# An antibody Fv against a Flavobacteriales lipoprotein

Our starting design is an antibody Fv modelled against a lipoprotein from Flavobacteriales. All structures and outcomes here are computed predictions, untested by experiment.

Starting design: VH: QVQLVQSGAEVKKPGASVKVSCKASGYTSTRDFMHWVRQAPGQGLEWMGWIALYSGNTNYAQKVQGRVTMTADTSTSTAYMDLRSLRSDDTAVYYCARLFGFSFELVWGQGTTVTVSS VL: DIVMTQTPLSLSVTPGQPASISCKSSQSLVDSNGLNSLYWYLQKPGQPPQLLIYEASTRFSGVPDRFSGSGSGTDFTLKISRVEAEDVGIYYCMQTYGSRYTFGQGTKVEIK

Target: MRKIVLLGSVLLSSLAFAQQKSPVVGGDKDVHGCRASAGYTYSQIKNDCVKVFAQKIKLKEVSSDKSSTSMTAVIFSKDMKRAEVFIPDQSAKSIILNREGKTKMWKSGSHIKESYVLIPYKKTGYQIKKDDVVIYQ

Modelled complex:
Amino acid sequence: MRKIVLLGSVLLSSLAFAQQKSPVVGGDKDVHGCRASAGYTYSQIKNDCVKVFAQKIKLKEVSSDKSSTSMTAVIFSKDMKRAEVFIPDQSAKSIILNREGKTKMWKSGSHIKESYVLIPYKKTGYQIKKDDVVIYQ
Amino acid sequence: QVQLVQSGAEVKKPGASVKVSCKASGYTSTRDFMHWVRQAPGQGLEWMGWIALYSGNTNYAQKVQGRVTMTADTSTSTAYMDLRSLRSDDTAVYYCARLFGFSFELVWGQGTTVTVSS
Amino acid sequence: DIVMTQTPLSLSVTPGQPASISCKSSQSLVDSNGLNSLYWYLQKPGQPPQLLIYEASTRFSGVPDRFSGSGSGTDFTLKISRVEAEDVGIYYCMQTYGSRYTFGQGTKVEIK
Repeated sequence: MRKIVLLGSVLLSSLAFAQQKSPVVGGDKDVHGCRASAGYTYSQIKNDCVKVFAQKIKLKEVSSDKSSTSMTAVIFSKDMKRAEVFIPDQSAKSIILNREGKTKMWKSGSHIKESYVLIPYKKTGYQIKKDDVVIYQ
Repeated sequence: QVQLVQSGAEVKKPGASVKVSCKASGYTSTRDFMHWVRQAPGQGLEWMGWIALYSGNTNYAQKVQGRVTMTADTSTSTAYMDLRSLRSDDTAVYYCARLFGFSFELVWGQGTTVTVSS
Repeated sequence: DIVMTQTPLSLSVTPGQPASISCKSSQSLVDSNGLNSLYWYLQKPGQPPQLLIYEASTRFSGVPDRFSGSGSGTDFTLKISRVEAEDVGIYYCMQTYGSRYTFGQGTKVEIK
């Protein structure tokens, strides 16, 4: 009888644990403390929470097959060797692009499945390509 | 253009529940939030809460805490707001809205009128 | 919760004349980046709200330049330099500084 009671207690603990997988109510901060519900996201280059729509360099989504519009931002390192872009797909992280030599081209590293490229567009703008397709300008 | 299309008008008695749906067309993002806002007749806007579409995390206004459940089905791009134990002062137009997120799209549903009367 | 107080609650304006709406918050809305978490919406008759101004002073895309927002901290103002017939509706300020969002009571703008 006492061993059966102990087994029942373990089973109840397992059921309680499974039910505790429910989402945490009220959580709207990412791992860096940025309130995503209010439009904040972490910038790796600035090491701070930023609003994408408040950045100096903003690019508009090229809507070929979607009815929605979005924008992203570009944040450069002070030395212009790195560019940070905020792609609103599945990743919670911004993407760091590295300058190719002395060119005005910034590319994603090999550890990222998709190829992201940032290049100048017109006199003062930029465009972002994903796998050779322009997605922002 | 993103559009939010809500379910039709509802008439309920006190003590019942209502579940309003909000379907997004042309858009599915796992990073976004859906907000719910209501407006009683002749009254101002009242924020009810948000749901994080990717995680199901929620945050509710204090006035409706304990009576509201917000859910989302990402496979159908549909958010739901379930309000229980209805009272006559829950009579309002209920809106779903995309207020913030990576996309920075500000779109509201057309509204769903919920009438609670004896 | 952060209380948002609008004045006036109603405003009757001759076409072409200016209008000014005040919004006061019960606490500062300035975030750690120096941005004001304050937004202005217009709800035209029979329509959902639409954004006019974000971060207290920046016009949303497509909003006419006769609309301007100003202020910081706890005191905010929306100005319409010349009111037109299409500007009729209820204007709301909203804060997102707190964990729970709140609207002002609204200001009804009419043409007389």

Numbering runs sequentially along each chain. In CDR-H3, heavy-chain F102 rests against target F86, I87 and P88, and heavy-chain F104 against target F53 and M71. The light chain hydrogen-bonds to target R35, S37, Y40 and K51, and its E55 forms a salt bridge with that lysine. This is our working design until a variant outranks it.

## 1. Light-chain N33→D

Light-chain N33, in CDR-L1, grazes target Y40, D48 and C49. What would you predict for an aspartate?

Probably no change in engagement. The aspartate meets and hydrogen-bonds to target Y40, but its charge near target D48 may cancel the benefit. We keep asparagine.

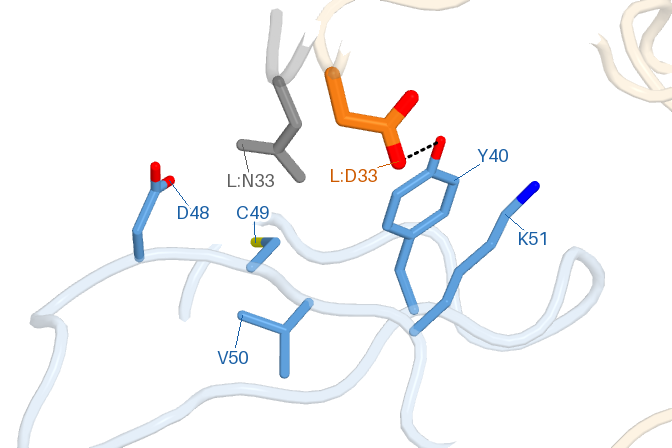
Light-chain N33→D, old side chain gray and new orange, with target Y40, D48 and C49 in blue. Each close-up shows one of several predicted models, with close polar atoms joined by dashes; the text follows the consensus of the predictions, so the two can differ.

## 2. Light-chain Y54→F

Light-chain Y54, a framework residue, lies against target F53. Does phenylalanine impair binding?

No, predicted binding stays intact. The ring still meets target F53, suggesting the hydroxyl matters little. Tyrosine stays.

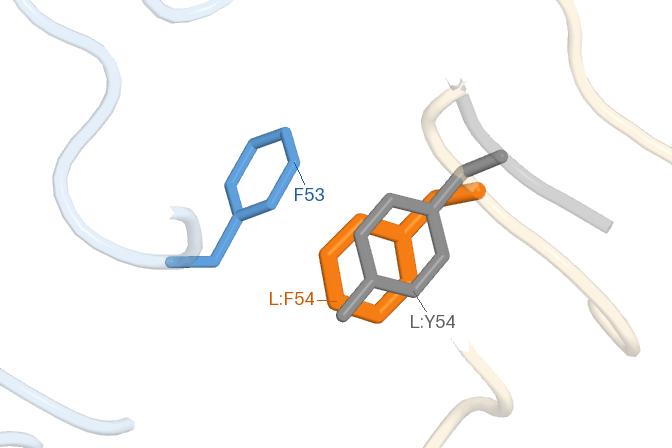
Light-chain Y54→F beside target F53.

## 3. Heavy-chain R31→N and light-chain S37→L

Heavy-chain R31 (CDR-H1) lies along target S91 and A92, while light-chain S37 (CDR-L1) brushes target Y40 and K51. How does this variant bind compared with the working design?

More weakly, by prediction, and we drop it. No reliable pose emerges, so contacts cannot tell us which swap is responsible.

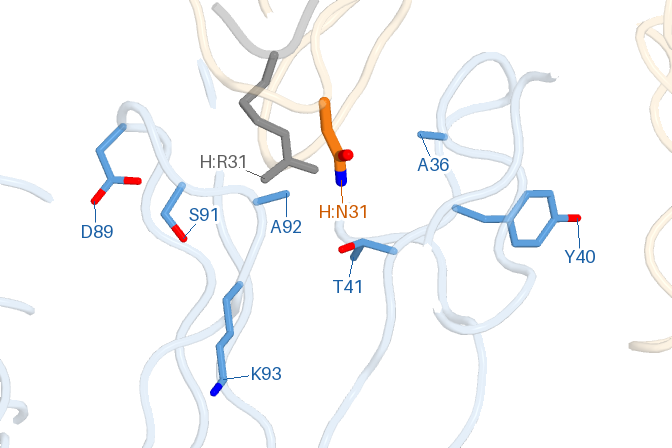
Heavy-chain R31→N with target A36, Y40, S91 and A92.

## 4. Heavy-chain S55→G

Heavy-chain S55, in CDR-H2, has no lasting contact with the target. Is glycine an improvement or a regression?

Neither: computed binding is on par. Glycine makes no steady contact either, which probably explains it. We keep serine.

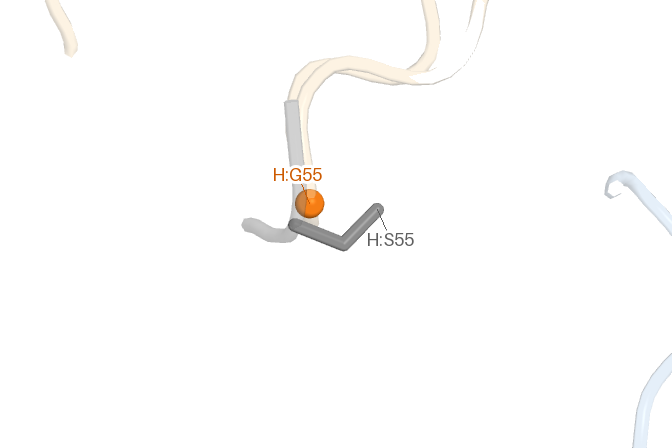
Heavy-chain S55→G, with no target residue close enough to draw.

## 5. Light-chain D31→I and T96→N

Light-chain D31 (CDR-L1) hydrogen-bonds to target Y40, and the backbone of light-chain T96 (CDR-L3) to target R35. With only these swaps, would binding remain the same?

No, it is predicted to increase, and this becomes the working design. Isoleucine lies against target Y40 and K51, and asparagine against target A38. As the pose shifts, heavy-chain R31 reaches target A36 and the Y40 backbone, heavy-chain S103 hydrogen-bonds to target T69, and heavy-chain F100 leaves target A38. The new seating may help, but neither swap can take sole credit.

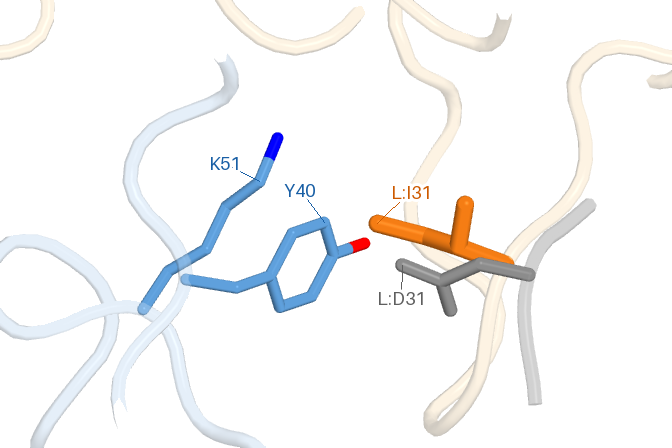
Light-chain D31→I beside target Y40 and K51.

## 6. Heavy-chain E105→S and light-chain Y101→T

Heavy-chain E105 (CDR-H3) touches target T69, and light-chain Y101 (CDR-L3) hydrogen-bonds to the backbone of target S37. True or false: these swaps strengthen binding?

False; predicted binding gets far weaker, so neither is kept. Shorter side chains may fail to reach their partners, though the pose is too uncertain to say.

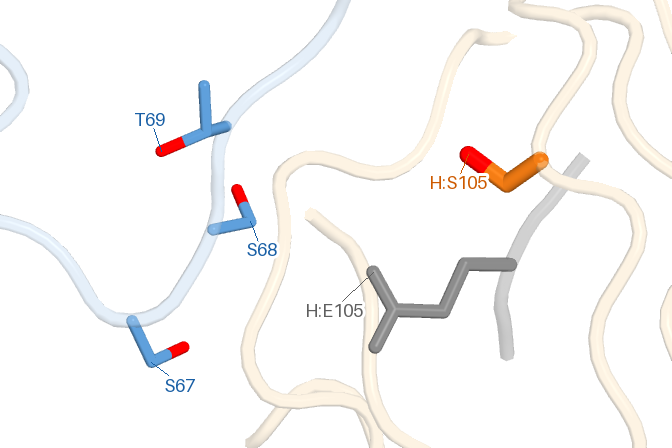
Heavy-chain E105→S with target S67, S68 and T69.

## 7. Heavy-chain S29→F

Heavy-chain S29, in CDR-H1, sits against target P88 and D89. What should phenylalanine do to engagement?

Probably weaken it. The ring finds no steady partner, and the pose moves. Despite new contacts elsewhere, heavy-chain R31 loses target A36 and Y40, and heavy-chain S103 loses target T69. The ring may be too bulky here, and serine stays.

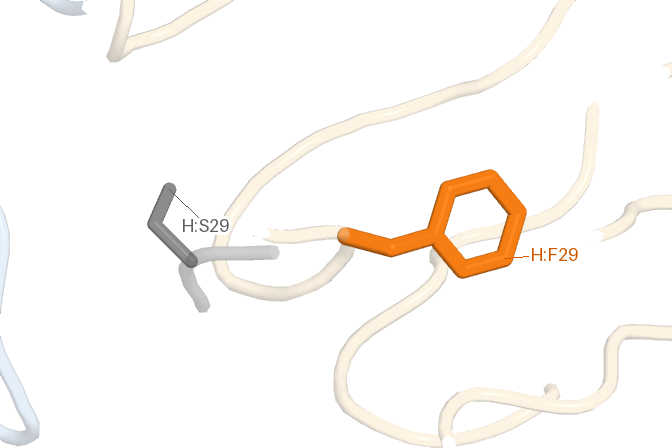
Heavy-chain S29→F, with the old binder laid onto the new pose and no target residue close enough to draw.

## 8. Heavy-chain S103→Y

Heavy-chain S103, in CDR-H3, hydrogen-bonds to target T69. Does tyrosine impair binding?

Yes, modelled binding suffers, and we keep serine. Tyrosine settles against target S70 instead. Heavy-chain R31 trades target A36 and Y40 for T41 and A92, while light-chain I31 loses target K51. Accommodating the ring seems to push the Fv into a less favorable position.

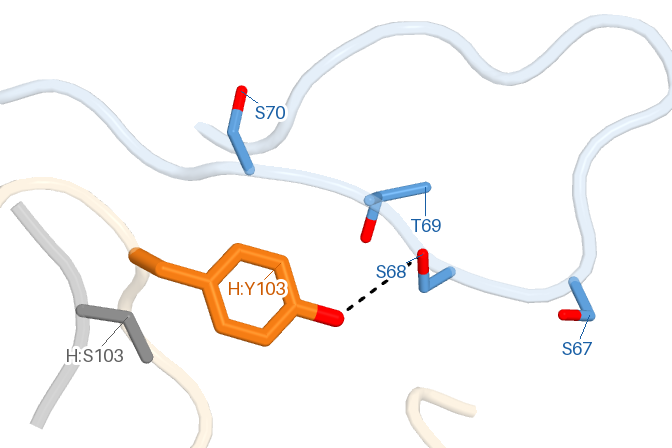
Heavy-chain S103→Y alongside target S67 through S70.

## 9. Light-chain I31→L and G98→Y

Light-chain I31 rests on target Y40 and K51, and light-chain G98 (CDR-L3) just reaches target R35. How does this variant compare with the working design?

It is predicted to bind far more weakly, and is set aside. Tyrosine might crowd target R35 or distort the loop, but with paired swaps and no dependable pose, that is conjecture.

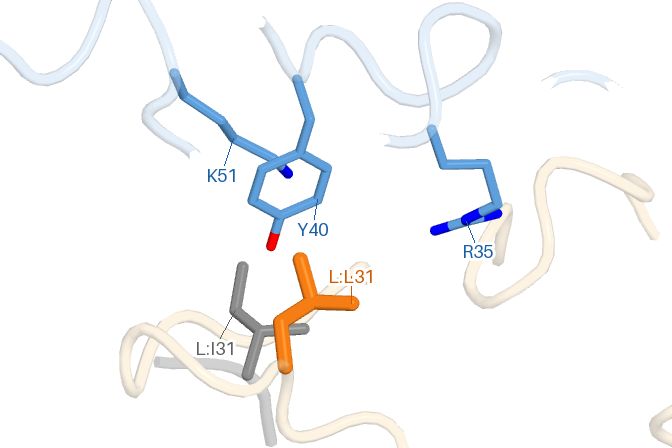
Light-chain I31→L, laid onto the earlier design's pose, with target R35, Y40 and K51.

## 10. Heavy-chain F104→P

Heavy-chain F104, in CDR-H3, contacts target F53, T69 and M71. Is proline an improvement or a regression?

A predicted improvement, which we carry forward. Proline retains only target F53, and the shifted pose breaks the bond between heavy-chain S103 and target T69. The contacts do not explain the gain; perhaps proline's constrained backbone favors a useful loop shape.

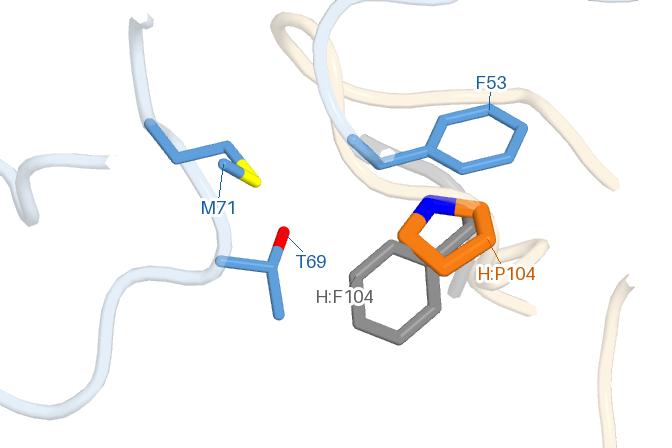
Heavy-chain F104→P with target F53, T69 and M71.

## 11. Heavy-chain F102→V

Heavy-chain F102, in CDR-H3, nestles among target T41, V52, F86 and P88. If valine were the only difference, would binding hold?

No, it is expected to fall sharply. Valine reaches only target V52 and is probably too small for this largely hydrophobic patch. Phenylalanine stays.

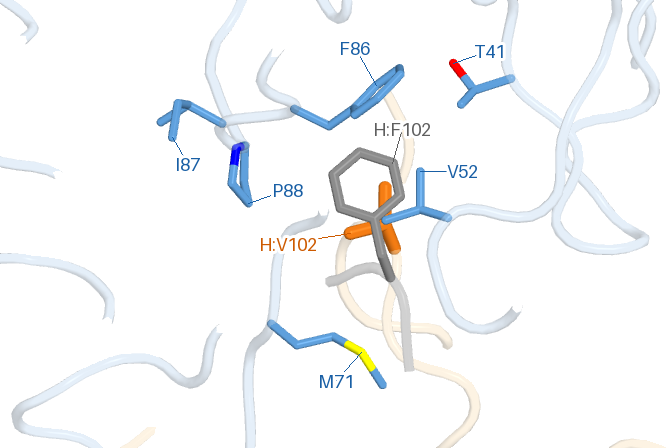
Heavy-chain F102→V among target T41, V52, F86 and P88.

## 12. Heavy-chain G101→Q

Heavy-chain G101, in CDR-H3, skims target P88. True or false: glutamine strengthens binding?

True, computed binding improves, and the swap joins the working design. In a shifted pose, glutamine lies against target P88 and hydrogen-bonds to the D89 backbone. Its length and amide likely supply a grip that glycine cannot.

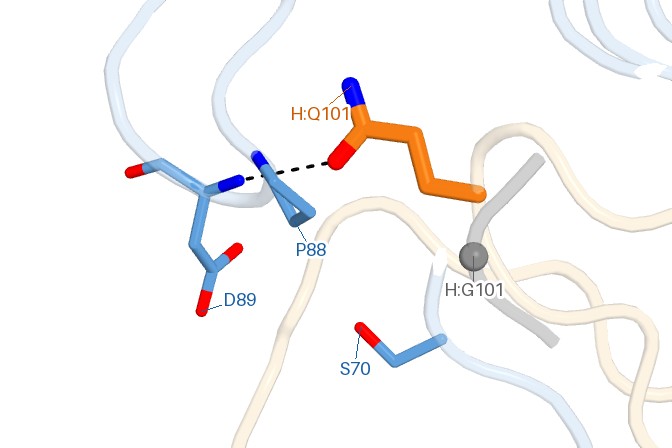
Heavy-chain G101→Q with target S70, P88 and D89.

## 13. Heavy-chain F102→L and light-chain L35→I

Heavy-chain F102 still meets target T41, V52, F86 and P88, while light-chain L35 (CDR-L1) grazes target A54. What do you predict for this pair?

Probably weaker engagement, so neither is kept. Isoleucine sits more fully on target A54, but leucine loses target T41. As with valine, the missing ring is a plausible cause, although this variant does not isolate it.

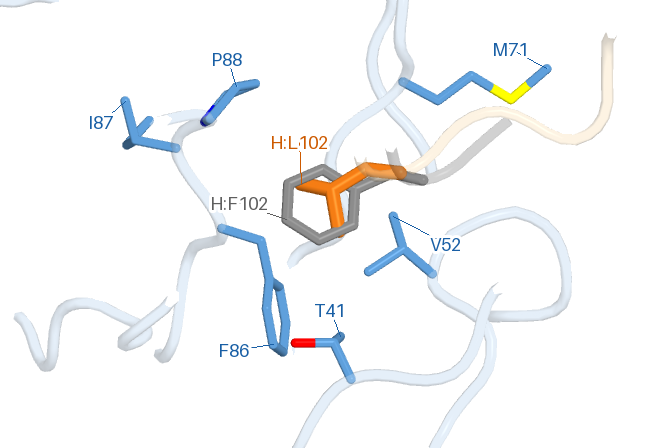
Heavy-chain F102→L among target T41, V52, F86 and P88.

## 14. Heavy-chain S29→N and light-chain I31→D

Heavy-chain S29 now hydrogen-bonds to target D89, and light-chain I31 leans on target Y40 and K51. Do these swaps impair binding?

No, predicted binding improves, and both are kept. Asparagine only brushes target D89, while the restored aspartate hydrogen-bonds to target Y40. Nearby, light-chain N33 bonds to target D48, and light-chain L35 settles against target K51 and A54. CDR-L1 may fit better this way, but we cannot separate the swaps' contributions.

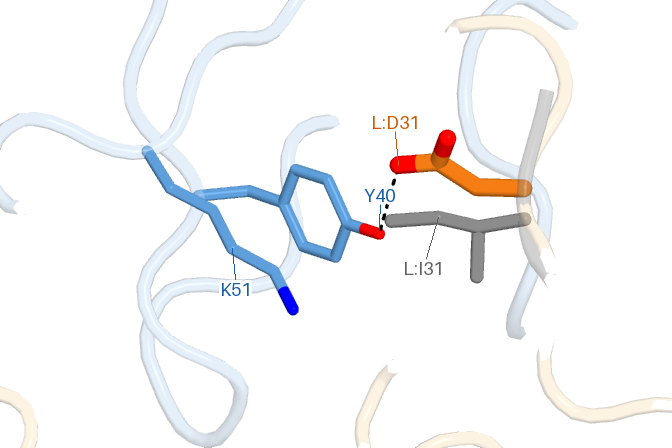
Light-chain I31→D beside target Y40 and K51.

## What this target wants

Variant 14 ranks highest, with predicted binding far better than the start. It carries heavy-chain S29→N, G101→Q and F104→P, plus light-chain T96→N.

Final design: VH: QVQLVQSGAEVKKPGASVKVSCKASGYTNTRDFMHWVRQAPGQGLEWMGWIALYSGNTNYAQKVQGRVTMTADTSTSTAYMDLRSLRSDDTAVYYCARLFQFSPELVWGQGTTVTVSS VL: DIVMTQTPLSLSVTPGQPASISCKSSQSLVDSNGLNSLYWYLQKPGQPPQLLIYEASTRFSGVPDRFSGSGSGTDFTLKISRVEAEDVGIYYCMQNYGSRYTFGQGTKVEIK

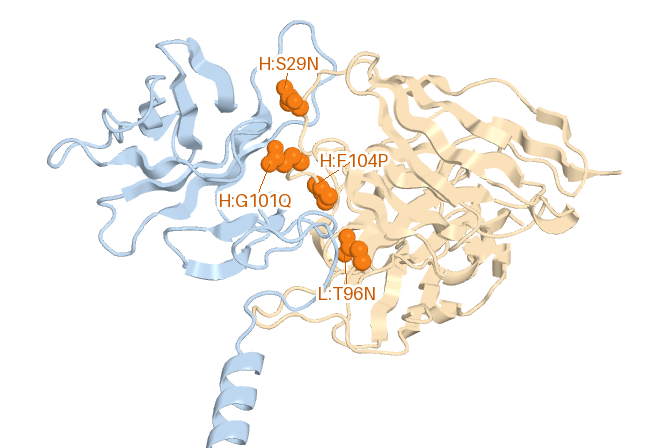
The final complex, target pale blue and binder pale orange, with side chains that differ from the start as orange spheres.

On the heavy chain, the predictions favor an aromatic ring at 102 against target V52, F86 and P88, glutamine at 101 reaching the target D89 backbone, and proline at 104 beside target F53. Heavy-chain F33 and W50, never varied, cover target D28 and S37.

On the light chain, the favored design is largely polar: D31 bonds to target Y40, N33 to target D48, and S37 and E55 to target K51. Isoleucine at light-chain 31 also appears in an improved variant, so that preference may depend on context. The backbone of light-chain 96–98 holds target R35, and light-chain Y101 reaches the target S37 backbone.

The predictions discourage shrinking heavy-chain F102 or placing bulky rings at heavy-chain 29 or 103. More tentatively, since the evidence comes from paired swaps, they favor leaving heavy-chain R31 and E105 and light-chain S37, G98 and Y101 alone.